Q: The target is an Actinomycetes deazaflavin-dependent oxidoreductase of the nitroreductase family.

Target sequence: MAERSAGTAREMNAEMTARLLAGPPQPLEEGGLALRVLHVPGRRSGRPQRTPLGVTRLDGHDYLVSPEPGRDWVRNVEAAGGCELLAGGTRDARRAVRASGAEAARAVARYLANTRAPWVLSRFPVPAGATPEEVEPHLAALAVFRLEPGSGGGR

Starting binder: SKELANAFVEFINDYEDASEKEKDQYHEHLTEFISEGVKKLEPGDEELFEMLRFVLKFLLKAFPEKRTEKVEEAIKILLN

Predicted structure:
């Protein structure tokens, strides 16, 4: 019996990745969101992993936000201390620092403000439109990275 | 449309970690996503059209035996 769901998700991930690498980078403006391909070594295999995801820009900084700290890409970024953001022909190396406190709460609130799909919103422990103050008590259940210029994965 | 693309990307990421119960709910969410998108689809909006086709192809591969009226309508519009 053919694997119904795992192969399908991998295929769709690969197709979205190909689309993002083939086209020009989506514009990323203050307060907005743009898709990039996250490129980071797997924490166990060391092999490059590629994952499409949204990058949020707020107050001159770029953020990665996840409602699930156990996601593979989250753990890989944590272990590497960085990543590359790919789009079109560009490779944008970044250091990645776990954000906390009010900064992380603002990033989550901004991410949610840029997301309208109920299935994305339902994964967060706050409603759509939550203020940073409402987000802050829930940060232990989330993962937020601030991306900084520089080489990914460095010590 | 960046919001729609991000929503689908987050869905793929979430689907990978989902339980069997959560996967059953995804059919409903994807079906509503496609149905609402089709209602908003205008002639010449090729970006939305291609995004909805992409999502429908995923739905059909992930849930090949769930052919509701909304799914059949979407097939007629997006895959004809």
């Amino acid at each position: 019996m053919a694997e119904r769901s795992a192969g399908t998700a991998r295929e769709m991930n690969a197709e979205m990745t190909a689309r993002l690498l083939a086209g020009p980078p989506q514009p990323l403006e203050e307060g907005g969101l743009a898709l990039r391909v996250l490129h980071v070594p797997g924490r166990r295999s060391g092999r490059p992993q590629r994952t499409p995801l949204g990058v949020t820009r707020l107050d001159g900084h770029d953020y990665l936000v996840s409602p699930e700290p156990g996601r593979d890409w989250v753990r890989n970024v944590e272990a590497a201390g960085g990543c590359e953001l790919l789009a079109g022909g560009t490779r944008d190396a970044r250091r990645a620092v776990r954000a906390s406190g009010a900064e992380a709460a603002r990033a989550v609130a901004r991410y949610l403000a840029n997301t309208r799909a109920p299935w994305v919103l339902s994964r967060f422990p706050v409603p759509a439109g939550a203020t940073p103050e409402e987000v802050e008590p829930h940060l232990a259940a989330l993962a937020v990275f601030r991306l900084e210029p520089g080489s990914g994965g460095g010590r | 449309s960046k919001e729609l693309a991000n929503a689908f990307v987050e869905f793929i990421n979430d689907y990978e970690d989902a339980s069997e119960k959560e996967k059953d709910q995804y059919h409903e969410h994807l079906t509503e996503f496609i149905s609402e998108g089709v209602k908003k689809l205008e002639p010449g909006d090729e970006e939305l059209f291609e995004m909805l086709r992409f999502v429908l192809k995923f739905l059909l591969k992930a849930f090949p035996e769930k052919r509701t009226e909304k799914v059949e309508e979407a097939i007629k519009i997006l895959l004809n």

A: All structures and outcomes here come from prediction rather than measurement.

Q: In the binder, Ala62 grazes target Thr8. What does A62D do?

A: The calculation has no preference, so the parent sequence, the best so far, stands. Asp62 hydrogen-bonds to Thr8, but binder Phe54 loses target Met16, possibly offsetting that gain.

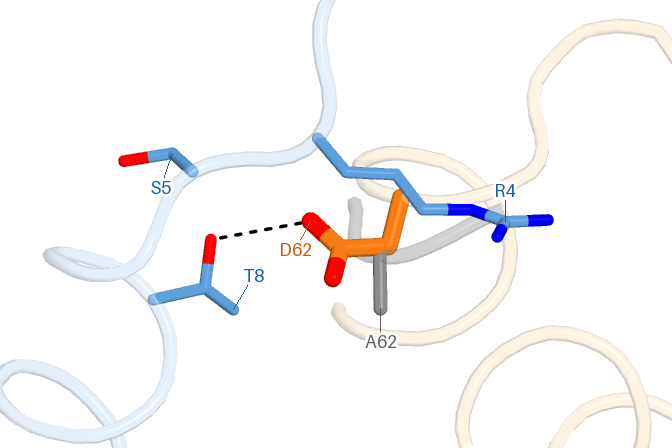
A62D near target Arg4, Ser5 and Thr8, with the old side chain gray, the new orange and target residues blue. Dashes in these pictures mark polar contacts in a single prediction; the text goes by what most predictions agree on, which may be fewer bonds.

Q: And E50S, where Glu50 hardly reaches target Arg19?

A: This variant is favored by the calculation and becomes the parent sequence. Ser50 hydrogen-bonds to Arg19 through both side chain and backbone. Binder Phe8 and Ile12 also gain contacts, so a better overall fit may contribute.

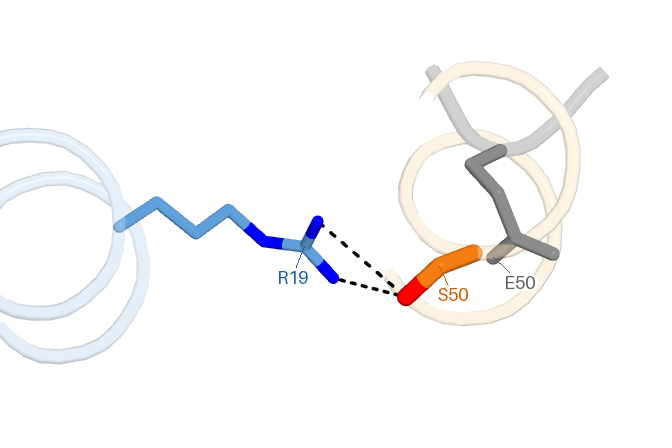
E50S beside target Arg19.

Q: What about A7Q with F54W? Ala7 skims target Ala117 and Trp119, while Phe54 rests on target Met12 and Glu15.

A: The pair is neither favored nor disfavored, and is dropped. Gln7 hydrogen-bonds to the target backbone around Arg116, and Trp54 meets target Met12 and Met16. However, the binder shifts and its Lys2 loses contacts, perhaps cancelling the benefit.

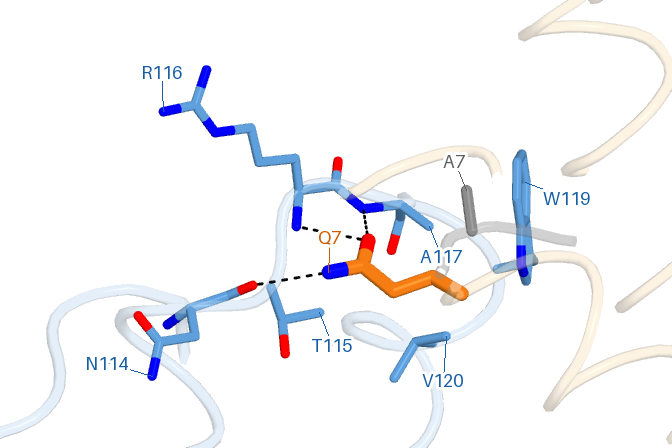
A7Q with target Asn114 through Ala117, Trp119 and Val120.

Q: Binder Ala18 just reaches target Arg123. How does A18E fare?

A: It comes out level and is not kept. Glu18 forms a salt bridge with Arg123, but from a loop this may barely repay the cost of lost mobility and hydration.

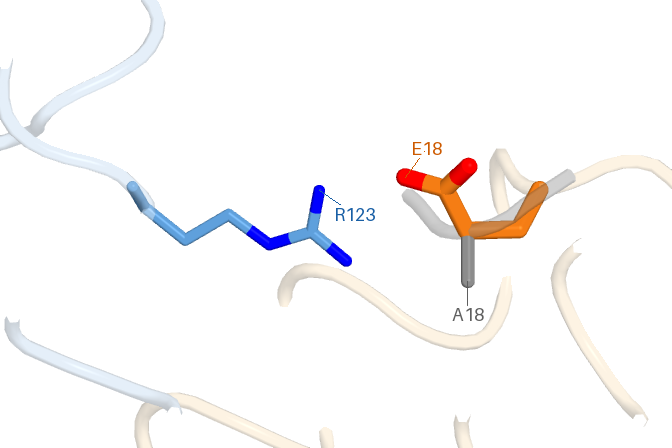
A18E beside target Arg123.

Q: What of S50F, F54L and F58Y? On the target, Ser50 bonds to Arg19, Phe54 contacts Met12 and Glu15, and Phe58 contacts Thr8 and Met12.

A: The calculation is indifferent, leaving the parent sequence unchanged. Phe50 lies against Arg19, while Leu54 adds target Met16 and Tyr58 adds target Ala9. Extra packing may compensate for the lost serine bonds.

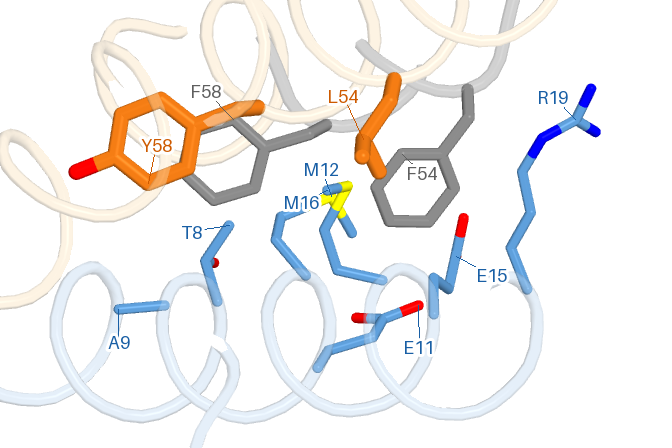
F54L and F58Y along the target helix bearing Thr8, Met12 and Met16.

Q: How about F11V, Y26M and I77V? Phe11 leans on target Trp119, Tyr26 brushes target Arg123, and Ile77 has no consistent contact.

A: The calculation strongly favors this variant, and all three mutations carry forward. Val11 and Met26 both meet Trp119, binder Asp14 gains a hydrogen bond to it, and Val77 stays off the interface. Smaller side chains may let the tryptophan settle in, though no single mutation can be credited.

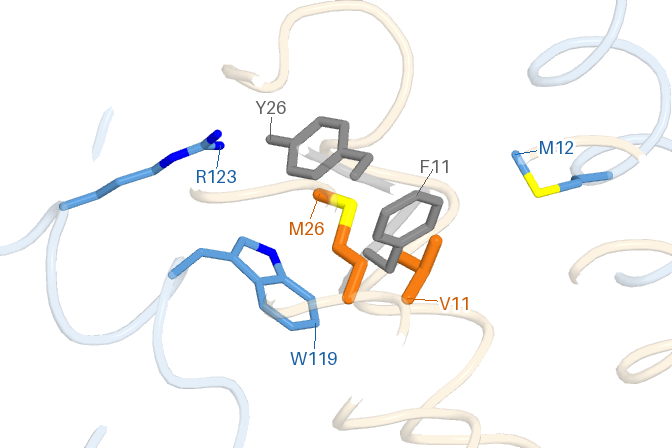
F11V and Y26M with target Met12, Trp119 and Arg123.

Q: And K2S, Y15M and E22M? On the target, Lys2 engages Gln26 and the Leu33 backbone, Tyr15 touches Ser5, and Glu22 contacts Trp119 and pairs with Arg123.

A: Together they are disfavored and discarded. Ser2 bonds to Gln26, Met15 touches target Ala9, and Met22 keeps Trp119 without the salt bridge. Losing that charge pair is one plausible cause.

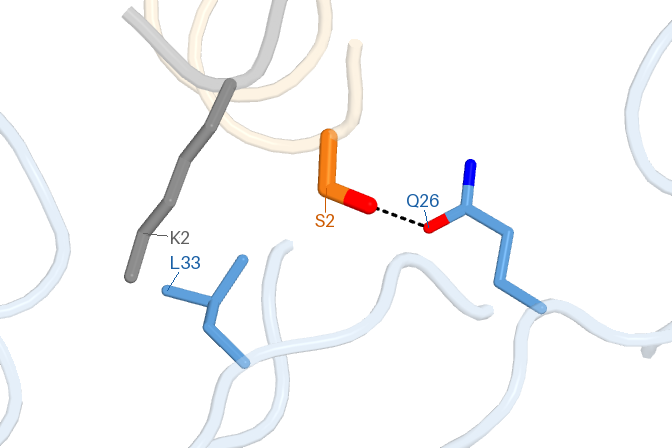
K2S near target Gln26 and Leu33, with the old binder overlaid on the new pose.

Q: With Lys2 still in place and binder Glu10 against target Ala117, what do K2R and E10Q do?

A: They make no appreciable difference and are left out. Arg2 retains the lysine's contacts and adds a bond to the backbone of target Pro27, while Gln10 lies on target Val120. The extra bond seems to offer little.

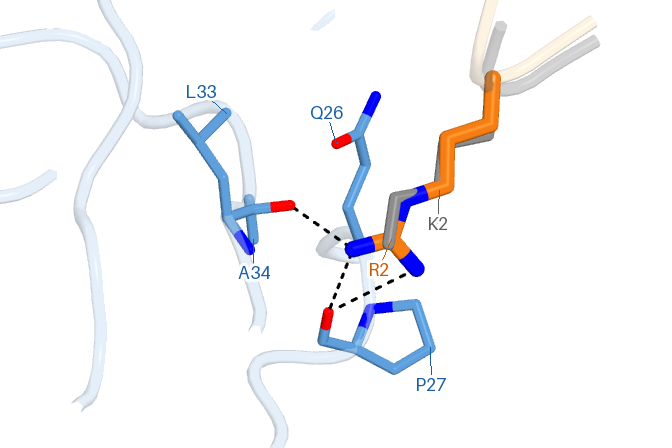
K2R with target Gln26, Pro27, Leu33 and Ala34.

Q: What if E10A alone changes that glutamate beside target Ala117?

A: The result is a tie, so Glu10 stays. Ala10 only brushes target Ala117, Trp119 and Val120, suggesting that neither length nor charge is essential here.

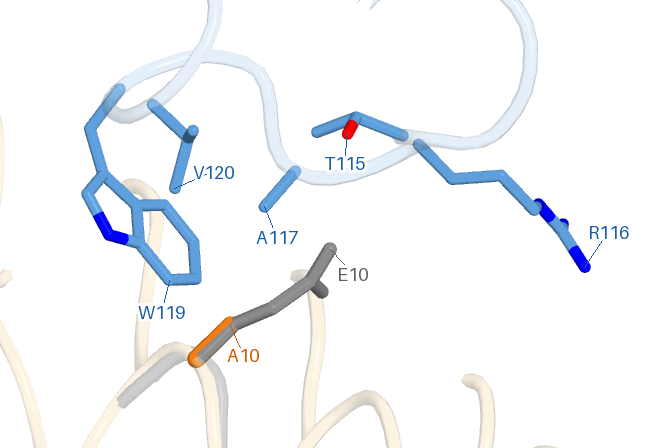
E10A near target Ala117, Trp119 and Val120.

Q: How do K2A and F58N fare? Lys2 still meets target Gln26 and Leu33, and Phe58 covers target Thr8 and Met12.

A: Both join the parent sequence, as the calculation favors the pair. Ala2 scarcely reaches Gln26, while Asn58 keeps Met12 and hydrogen-bonds to target Glu15. Binder Lys61 also gains a salt bridge to Glu15, so this polar network may explain the gain.

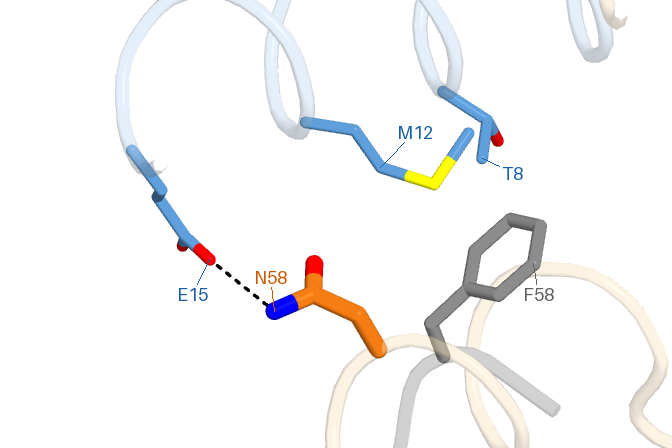
F58N with target Thr8, Met12 and Glu15.

Q: Then what does N58S do, given the asparagine's contacts with target Met12 and Glu15?

A: It is disfavored by the calculation, and Asn58 remains. Ser58 makes only glancing contact with either residue. Although serine is polar too, it is probably too short to sustain the hydrogen bond.

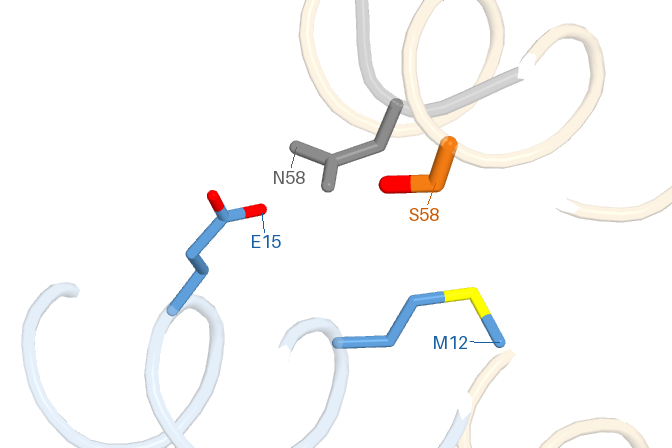
N58S beside target Met12 and Glu15.

Q: What about I12V with K23G? Ile12 sits against target Met12, Asn13 and Met16, and Lys23 hydrogen-bonds to target Ser5.

A: This variant is strongly disfavored and is dropped. The binder shifts, Val12 trades Met16 for target Ala9, and Gly23 loses the Ser5 bond. A flexible glycine may unsettle the binder's second helix, but the two effects are not separated here.

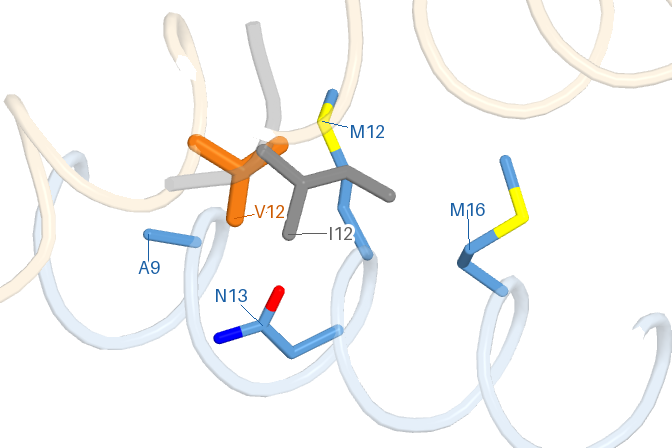
I12V among target Ala9, Met12, Asn13 and Met16.

Q: And S50F with K61M? Ser50 bonds to target Arg19, while Lys61 touches target Thr8 and forms salt bridges with target Glu11 and Glu15.

A: The calculation disfavors them, so neither is kept. Phe50 only grazes Arg19, and Met61 touches Glu11 with no charge to offer. Since S50F is tolerated in an earlier combination, the missing salt bridges are the likelier cause.

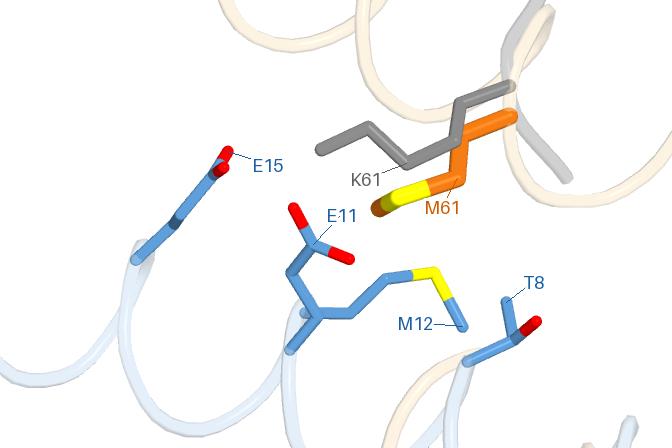
K61M with target Thr8, Glu11, Met12 and Glu15.

Q: What happens with E10S and I12V? Glu10 now meets target Ala117 and Val120, and Ile12 meets target Met12, Asn13 and Met16.

A: They rank alongside the parent sequence, which stays. Ser10 makes only faint contacts, and Val12 loses Met16. Valine thus appears tolerable, pointing to K23G, or its pairing with I12V, for the earlier large drop.

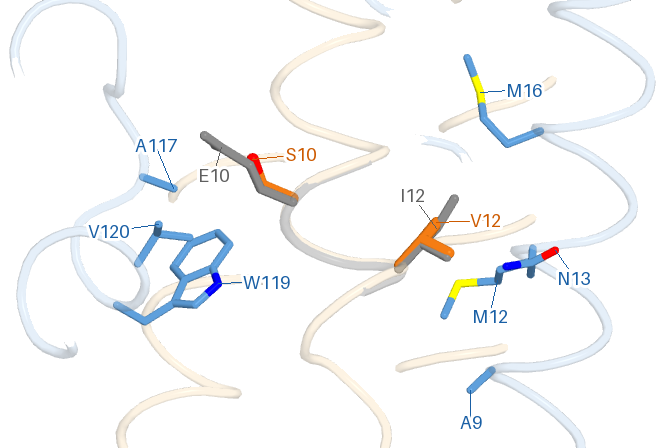
I12V and E10S near target Met12, Asn13, Met16, Ala117 and Val120.

Q: Binder Phe33 lightly brushes target Arg116. How does F33L fare?

A: It is favored by the calculation and carried forward. The new leucine has no lasting target contact, but binder Glu10 gains contact with target Trp119 and a hydrogen bond to target Tyr111, while some other contacts disappear. The effect is presumably indirect, and the contacts do not clearly explain it.

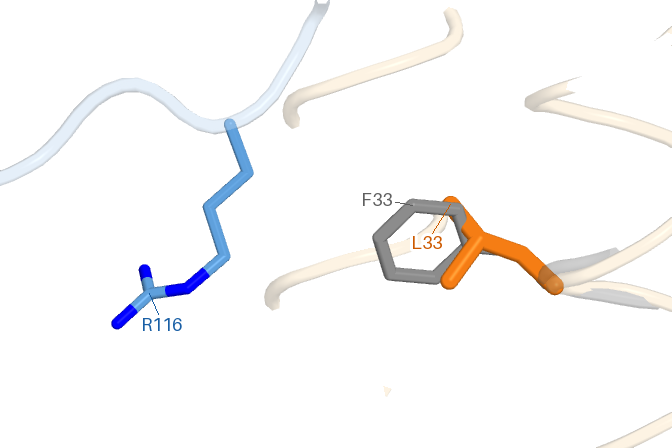
F33L near target Arg116.

Q: What of F8Y, I12V and D14T? Phe8 and Ile12 share target Met12 and Met16, while Asp14 bonds to target Trp119 and pairs with target Arg71 and Arg123.

A: No preference emerges, and none is adopted. Tyr8 keeps both methionines, Val12 loses Met16, and Thr14 retains the Trp119 bond without the salt bridges. Binder Asp17 picks up Arg71, which may compensate.

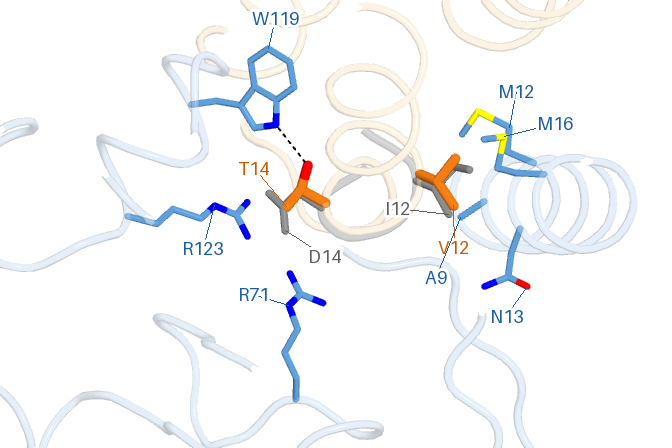
D14T and I12V with target Met12, Met16, Arg71, Trp119 and Arg123.

Q: And H29F, where His29 lies along target Arg116, Ala117, Pro118 and Trp119?

A: The calculation treats the two about equally, so His29 stays. Phe29 covers the same residues, suggesting that ring shape matters more than polarity.

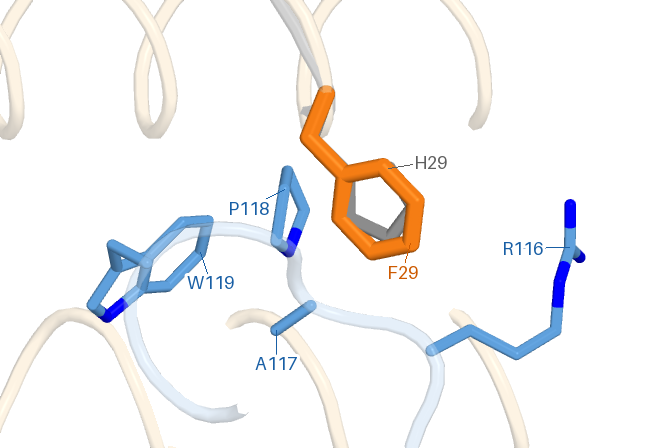
H29F beside target Arg116 through Trp119.

Q: How about N6L, V11F and D14E? On the target, Asn6 bonds to Gln26 and touches Leu35, Val11 meets Trp119, and Asp14 engages Trp119, Arg71 and Arg123.

A: The combination is disfavored and set aside. Leu6 contacts target Leu33 instead, and Phe11 touches Trp119 and target Met12. Glu14 keeps its salt bridges but loses the Trp119 hydrogen bond and approaches target Glu68. Lost bonds, crowding and charge repulsion could each contribute.

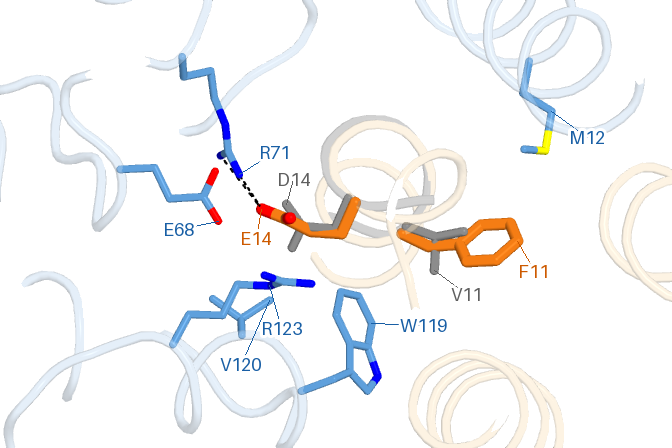
D14E and V11F with target Met12, Glu68, Arg71, Trp119 and Arg123.

Q: Which design ranks highest overall?

A: The one carrying K2A, F11V, Y26M, F33L, E50S, F58N and I77V. It is strongly favored over the start, and its interface is predicted with confidence.

Final binder: SAELANAFVEVINDYEDASEKEKDQMHEHLTELISEGVKKLEPGDEELFSMLRFVLKNLLKAFPEKRTEKVEEAIKVLLN

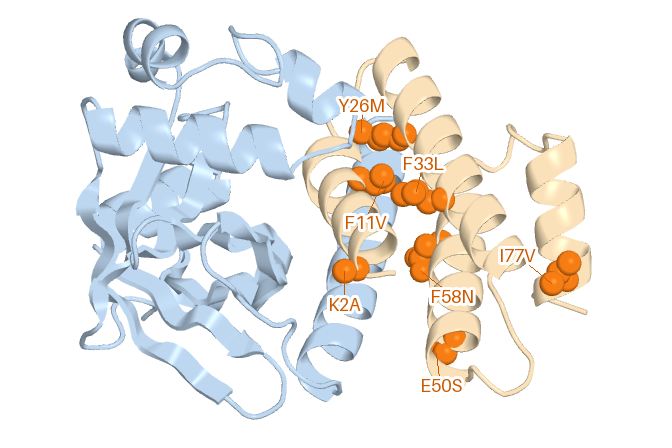
The final complex, with the target pale blue, the binder pale orange and side chains that differ from the start as orange spheres.

Q: What does this target want from a binder?

A: The predictions favor nonpolar packing edged by matching polar groups. Binder Phe8, Val9, Ile12 and Phe54 cover the patch around target Met12 and Met16. Around target Trp119, they favor the moderately sized binder pair Val11 and Met26, with either ring tested at position 29. Leucine is preferred to phenylalanine at binder position 33.

Among polar partners, binder Asp14 meets target Arg71 and shares target Arg123 with binder Glu22. Binder Ser50 bonds to target Arg19, while binder Asn58 and Lys61 serve the acidic patch of target Glu11 and Glu15. Binder position 10 is permissive.

The predictions argue against shortening Asn58 to serine. Less certainly, because these mutations come in combinations, they discourage glycine at binder position 23, removing the charge at 22 or 61, a nonpolar residue at 6, and extra bulk at 11 and 14.